User: A phenylalanine on a strand, next to a lysine-rich helix, marks a site on the small ubiquitin-related modifier from Trebouxiophyceae. How does this 83-residue minibinder sit against it?

Target: MEEGGGENQVKREGGGGEAMSIKVKDQNGGEVVFRVKPHTKFEKILNAFCSKKSVDVNQVRFVFEGERVNPTSTPSDLGMEDGDTIDAFLEQIGGC

Starting binder: SMMTNKIRQVIAMLIRENGVEVKNEEDVSSLQVAFLDKKDEMAAAGGSPDFSVAELERMGNMVLSMSEEELFAMYKEVHAELN

Reply: The structures are modeled, so every effect on binding is a prediction, not a measurement. The binder's second helix lies across target Phe34, Arg35, Val36 and Lys44, while its third and fourth helices reach the target's helix between Asn47 and Lys52. Each design is compared with the parent sequence, meaning the best one so far.

User: What do E21H and D40Y do together?

Reply: Binder Glu21, in a loop, grazes target Asn8. Binder Asp40, in the second helix, forms a salt bridge with target Lys44 and lies near the like-charged Glu43. The pair is predicted to be damaging, and the binder cannot be placed reliably. Losing the salt bridge is a plausible cause, though the two effects are not separated.

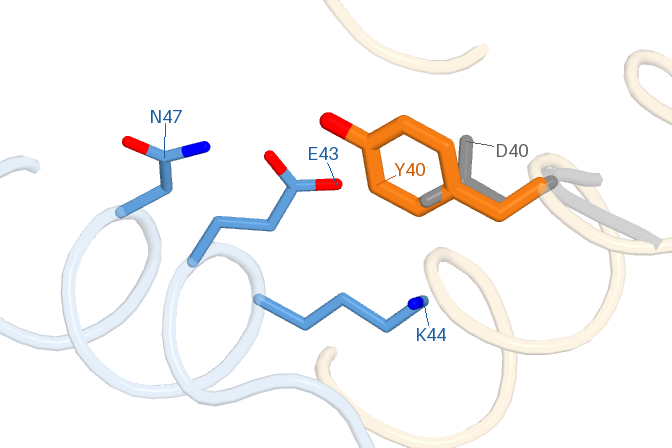
D40Y is overlaid on the parent's pose near target Glu43, Lys44 and Asn47, with the old side chain gray, the new one orange and target residues blue. Here and below, any dashes link polar atoms that lie close in one sampled model; the text follows the consensus of the predictions, so the two can differ.

User: What about S29F with E68D?

Reply: Binder Ser29, in the second helix, rests against target Phe34, and binder Glu68, in the fourth, pairs with target Lys52. This design is predicted to be damaging, with no dependable binding arrangement. A bulky ring could crowd the site, or a shorter acid could fall short of the lysine.

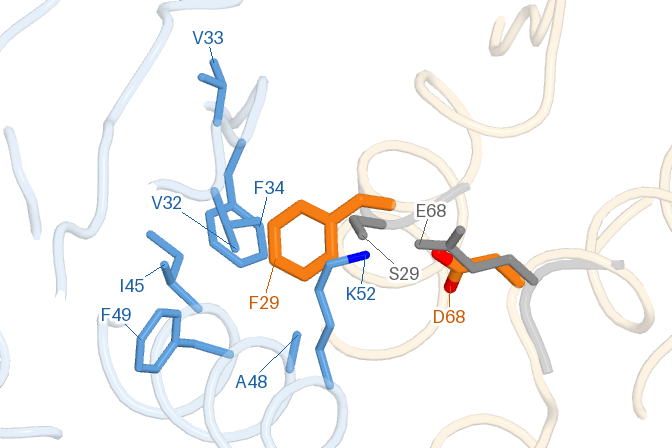
S29F and E68D are overlaid on the parent's pose near target Phe34, Phe49 and Lys52.

User: And E21L with S30Q?

Reply: Binder Glu21 only skims target Asn8, whereas binder Ser30, in the second helix, lies against target Arg35 and hydrogen-bonds to its backbone. The combination is predicted to be damaging and leaves the binder's position uncertain. Glutamine may be too long for that close approach, but either substitution could be responsible.

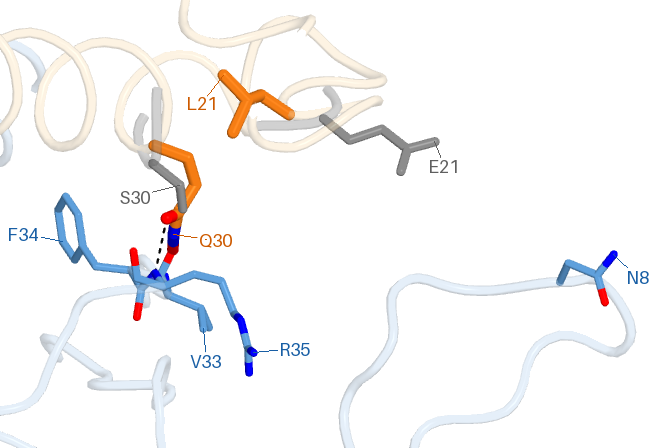
S30Q and E21L appear with target Asn8, Phe34 and Arg35.

User: What does E68D do alone?

Reply: It shortens the binder acid that pairs with target Lys52. It is predicted to be tolerated, with no real change, so the parent sequence stays. Aspartate keeps the salt bridge, and binder Ser29 gains a hydrogen bond to the same lysine. This points to S29F as the likelier problem in the earlier pair.

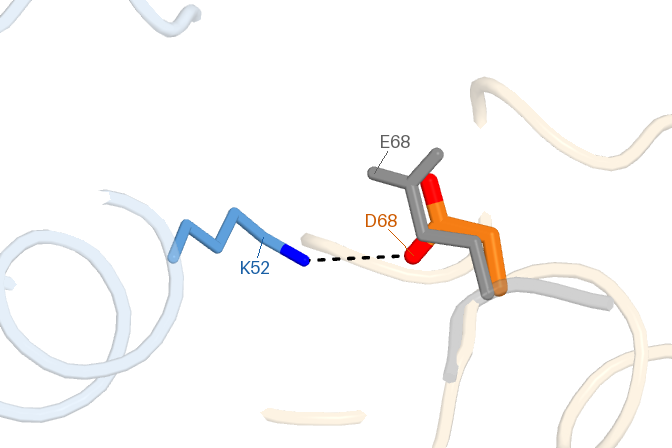
E68D is shown beside target Lys52.

User: How do N18E and A44E fare?

Reply: Binder Asn18, in the first helix, brushes target Lys37, while binder Ala44, in the second, has no lasting target contact. Together the substitutions are predicted to be advantageous, and both enter the parent sequence. The new Glu18 forms a salt bridge with target Lys37, while Glu44 still lacks a steady partner. The added charge pair is the likely reason, although neither substitution is tested alone.

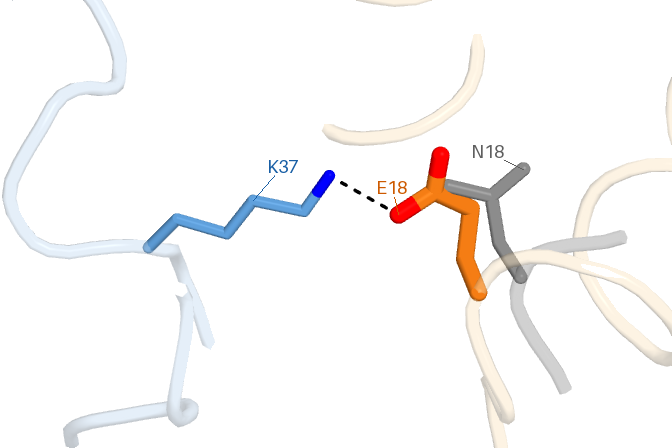
N18E is shown beside target Lys37.

User: What happens with V33M?

Reply: Binder Val33, in the second helix, nestles among target Phe34, Val36, Lys44 and Ile45. Methionine here is predicted to be severely damaging, and no reliable complex emerges. The compact valine probably fills a space too shallow for a longer side chain.

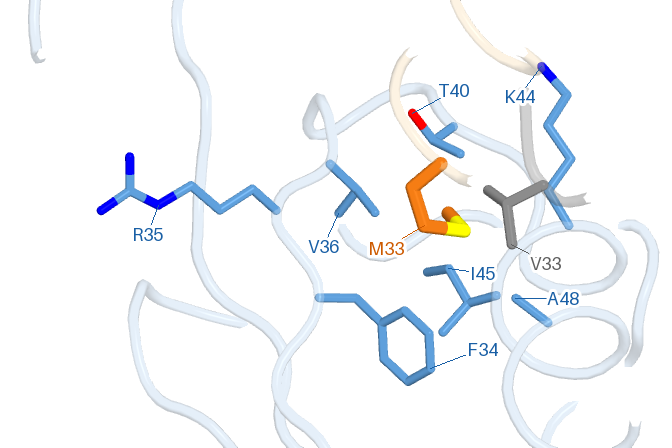
V33M appears among target Phe34, Val36, Lys44 and Ile45.

User: And D40E?

Reply: This lengthens the binder acid that bridges to target Lys44 near Glu43. It is predicted to be damaging. Glutamate keeps the packing, the salt bridge and the nearby like charge, so the contacts do not explain the loss. The more flexible side chain may cost more to hold in place.

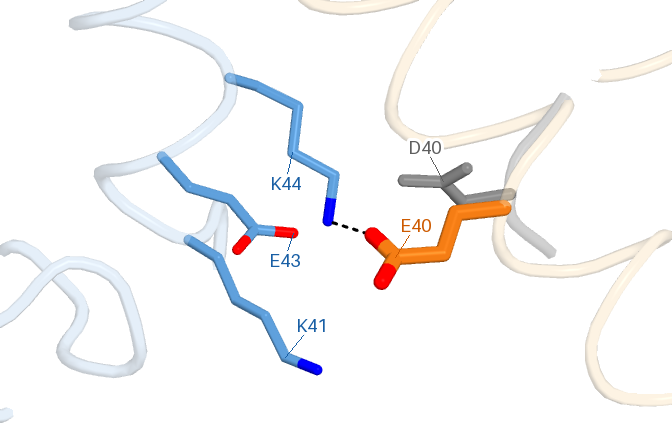
D40E appears with target Lys41, Glu43 and Lys44.

User: What about D40P?

Reply: Proline replaces the same helical aspartate that pairs with target Lys44. The substitution is predicted to be very damaging, with no trustworthy placement of the binder. Proline lacks both the charge and a backbone amide hydrogen, so it may disturb the helix as well as remove the salt bridge.

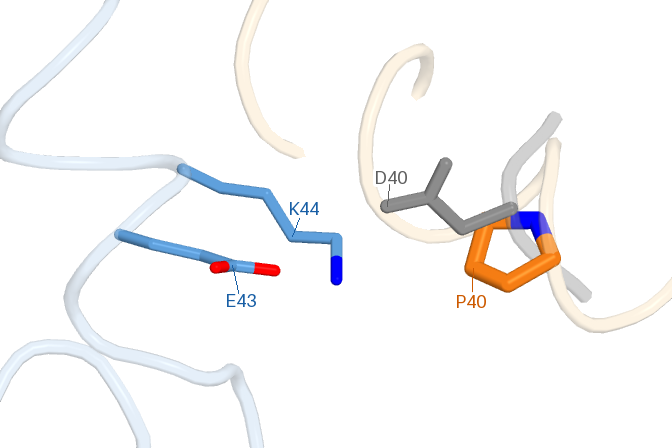
D40P is overlaid on the parent's pose beside target Glu43 and Lys44.

User: How does V33L with D37W compare?

Reply: Binder Val33 occupies the patch around target Phe34 and Ile45. Binder Asp37, one helical turn along, leans on target Lys44 and forms a salt bridge with it. This design is predicted to be highly damaging, and its contacts cannot be assigned with confidence. Added bulk, lost charge or both could be responsible.

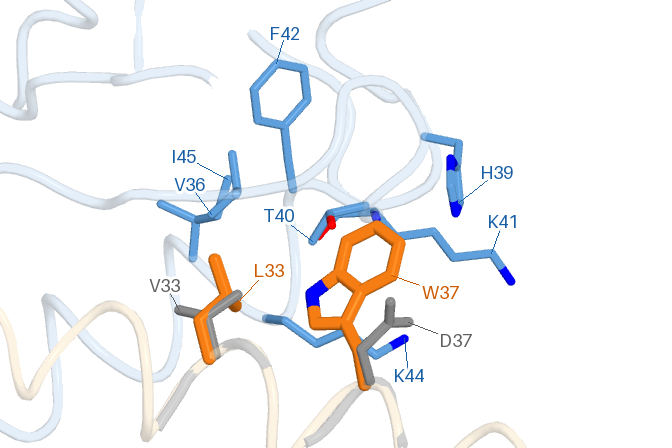
V33L and D37W are overlaid on the parent's pose near target Val36, Thr40, Lys44 and Ile45.

User: What does D40A do?

Reply: It trims binder Asp40, a partner of target Lys44, to a methyl group. That is predicted to be severely damaging, leaving no well-defined complex. Alanine suits helices and removes any repulsion from target Glu43, so the loss suggests that the interaction with Lys44 outweighs both considerations.

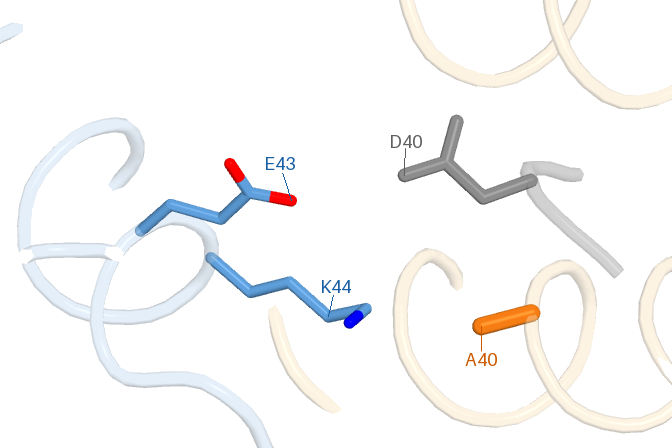
D40A is shown with target Glu43 and Lys44.

User: And D37H?

Reply: Binder Asp37 supplies the other salt bridge to target Lys44. Histidine in its place is predicted to be strongly damaging, and the binder finds no convincing position. Histidine is larger and mostly uncharged at neutral pH, so the result fits a lysine best held by two acids.

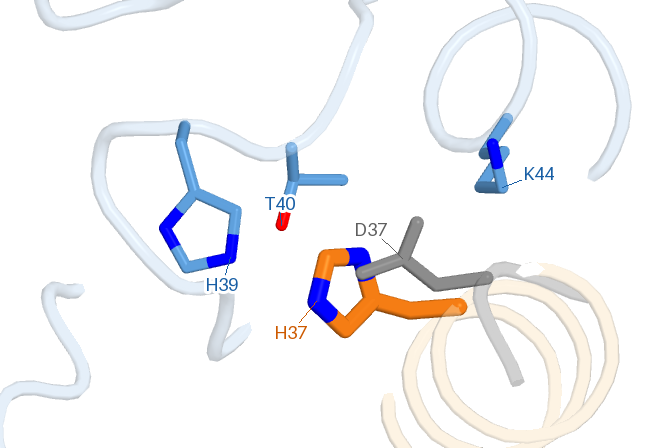
D37H appears with target His39, Thr40 and Lys44.

User: What happens with S29P?

Reply: Binder Ser29 touches target Phe34 from early in the second helix. Proline is predicted to be strongly advantageous, and it joins N18E and A44E in the parent sequence. Pro29 contacts target Val32 as well as Phe34. Its small nonpolar ring probably suits this surface where phenylalanine may be too large, and a helix generally accepts proline far more readily near its start than further along.

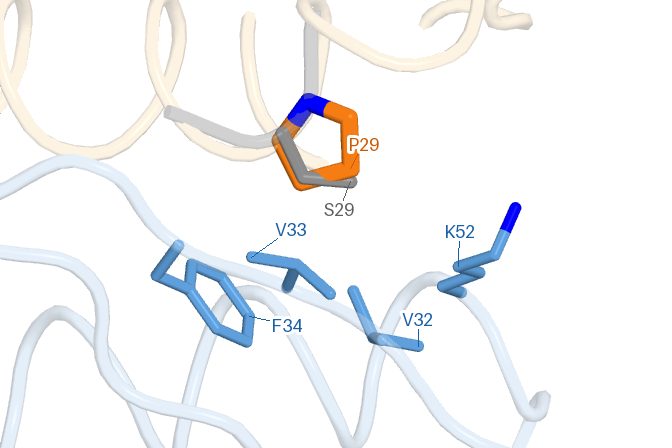
S29P is shown with target Val32, Phe34 and Lys52.

User: How about S30T with D40T?

Reply: Binder Ser30 hydrogen-bonds to the backbone of target Arg35, and binder Asp40 pairs with target Lys44. The two threonines are predicted to be very damaging. Thr30 keeps the serine's contacts, while Thr40 still touches the lysine but loses the salt bridge. That loss echoes D40A, although S30T may contribute too.

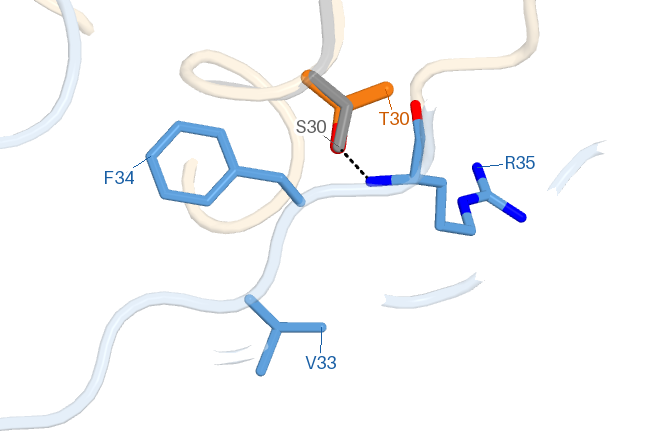
S30T appears with target Val33, Phe34 and Arg35.

User: What does S30W do?

Reply: It puts the largest side chain where binder Ser30 meets target Arg35. This is predicted to be severely damaging. Tryptophan retains both the backbone hydrogen bond and the packing, so the contacts leave the result unexplained. Its bulk may be awkward so close to the strand.

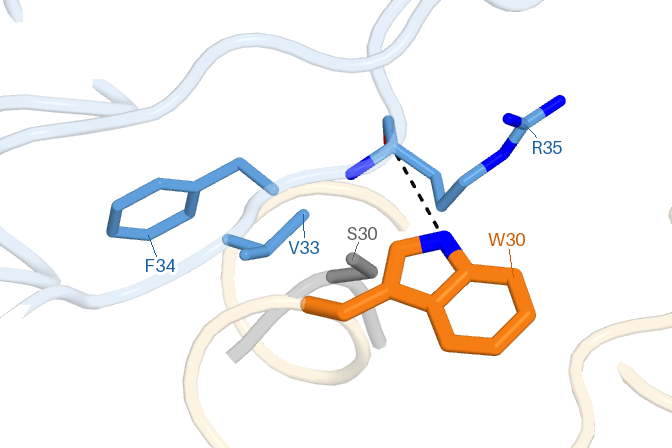
S30W appears with target Val33, Phe34 and Arg35.

User: How does E68D behave in the current parent sequence?

Reply: Binder Glu68 still pairs with target Lys52. Shortening it is again predicted to be tolerated, with essentially no difference, and it is not carried forward. The salt bridge persists, while binder Pro29 gains packing and binder Gln32 a hydrogen bond with that lysine. Either acid appears able to reach its flexible partner.

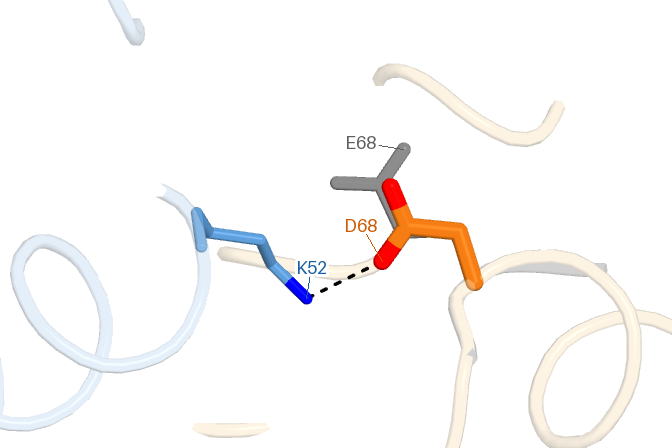
E68D is shown beside target Lys52.

User: And S65K?

Reply: Binder Ser65, in the third helix, makes only glancing contact with target Ser51. Lysine is predicted to be tolerated, bringing no clear gain or loss, so the parent sequence stays. Its contact is just as faint, which suggests a position at the edge of the interface.

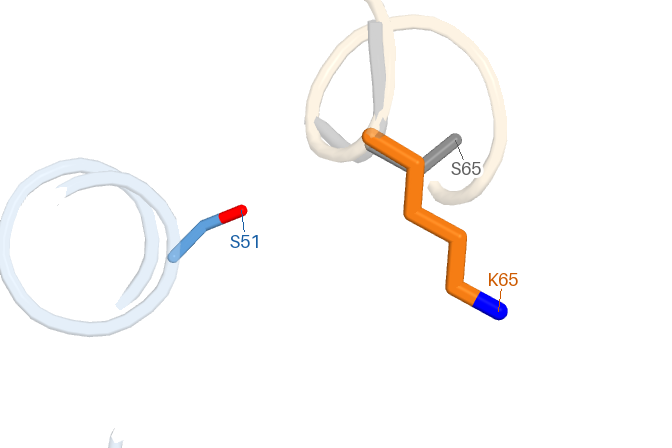
S65K is shown beside target Ser51.

User: Which design is best overall?

Reply: The one carrying N18E, S29P and A44E. Together they are predicted to be strongly advantageous over the start, and the interface is modeled with confidence.

Its sequence is: SMMTNKIRQVIAMLIREEGVEVKNEEDVPSLQVAFLDKKDEMAEAGGSPDFSVAELERMGNMVLSMSEEELFAMYKEVHAELN

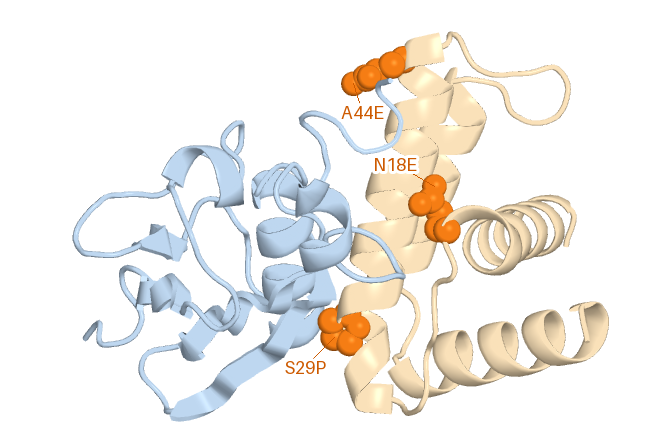
The whole complex shows the target in pale blue and the binder in pale orange, with the N18E, S29P and A44E side chains as orange spheres.

User: What does this target want from a binder?

Reply: The predictions favor a compact core flanked by acids. In the core, binder Pro29 covers target Val32 and Phe34, binder Ser30 hydrogen-bonds to the backbone of target Arg35, and binder Val33 fits among target Phe34, Val36 and Ile45.

Around it, binder Asp37 and Asp40 hold target Lys44, with aspartate preferred over glutamate at position 40. Either acid at binder position 68 serves target Lys52. Binder Glu18 pairs with target Lys37, though its benefit is seen only alongside A44E. Binder Leu36 and Leu64 add packing against the target's helix, but no design varies them.

The predictions argue against larger side chains at binder positions 30 and 33, probably against an aromatic ring at 29, and against removing either negative charge at 37 or 40.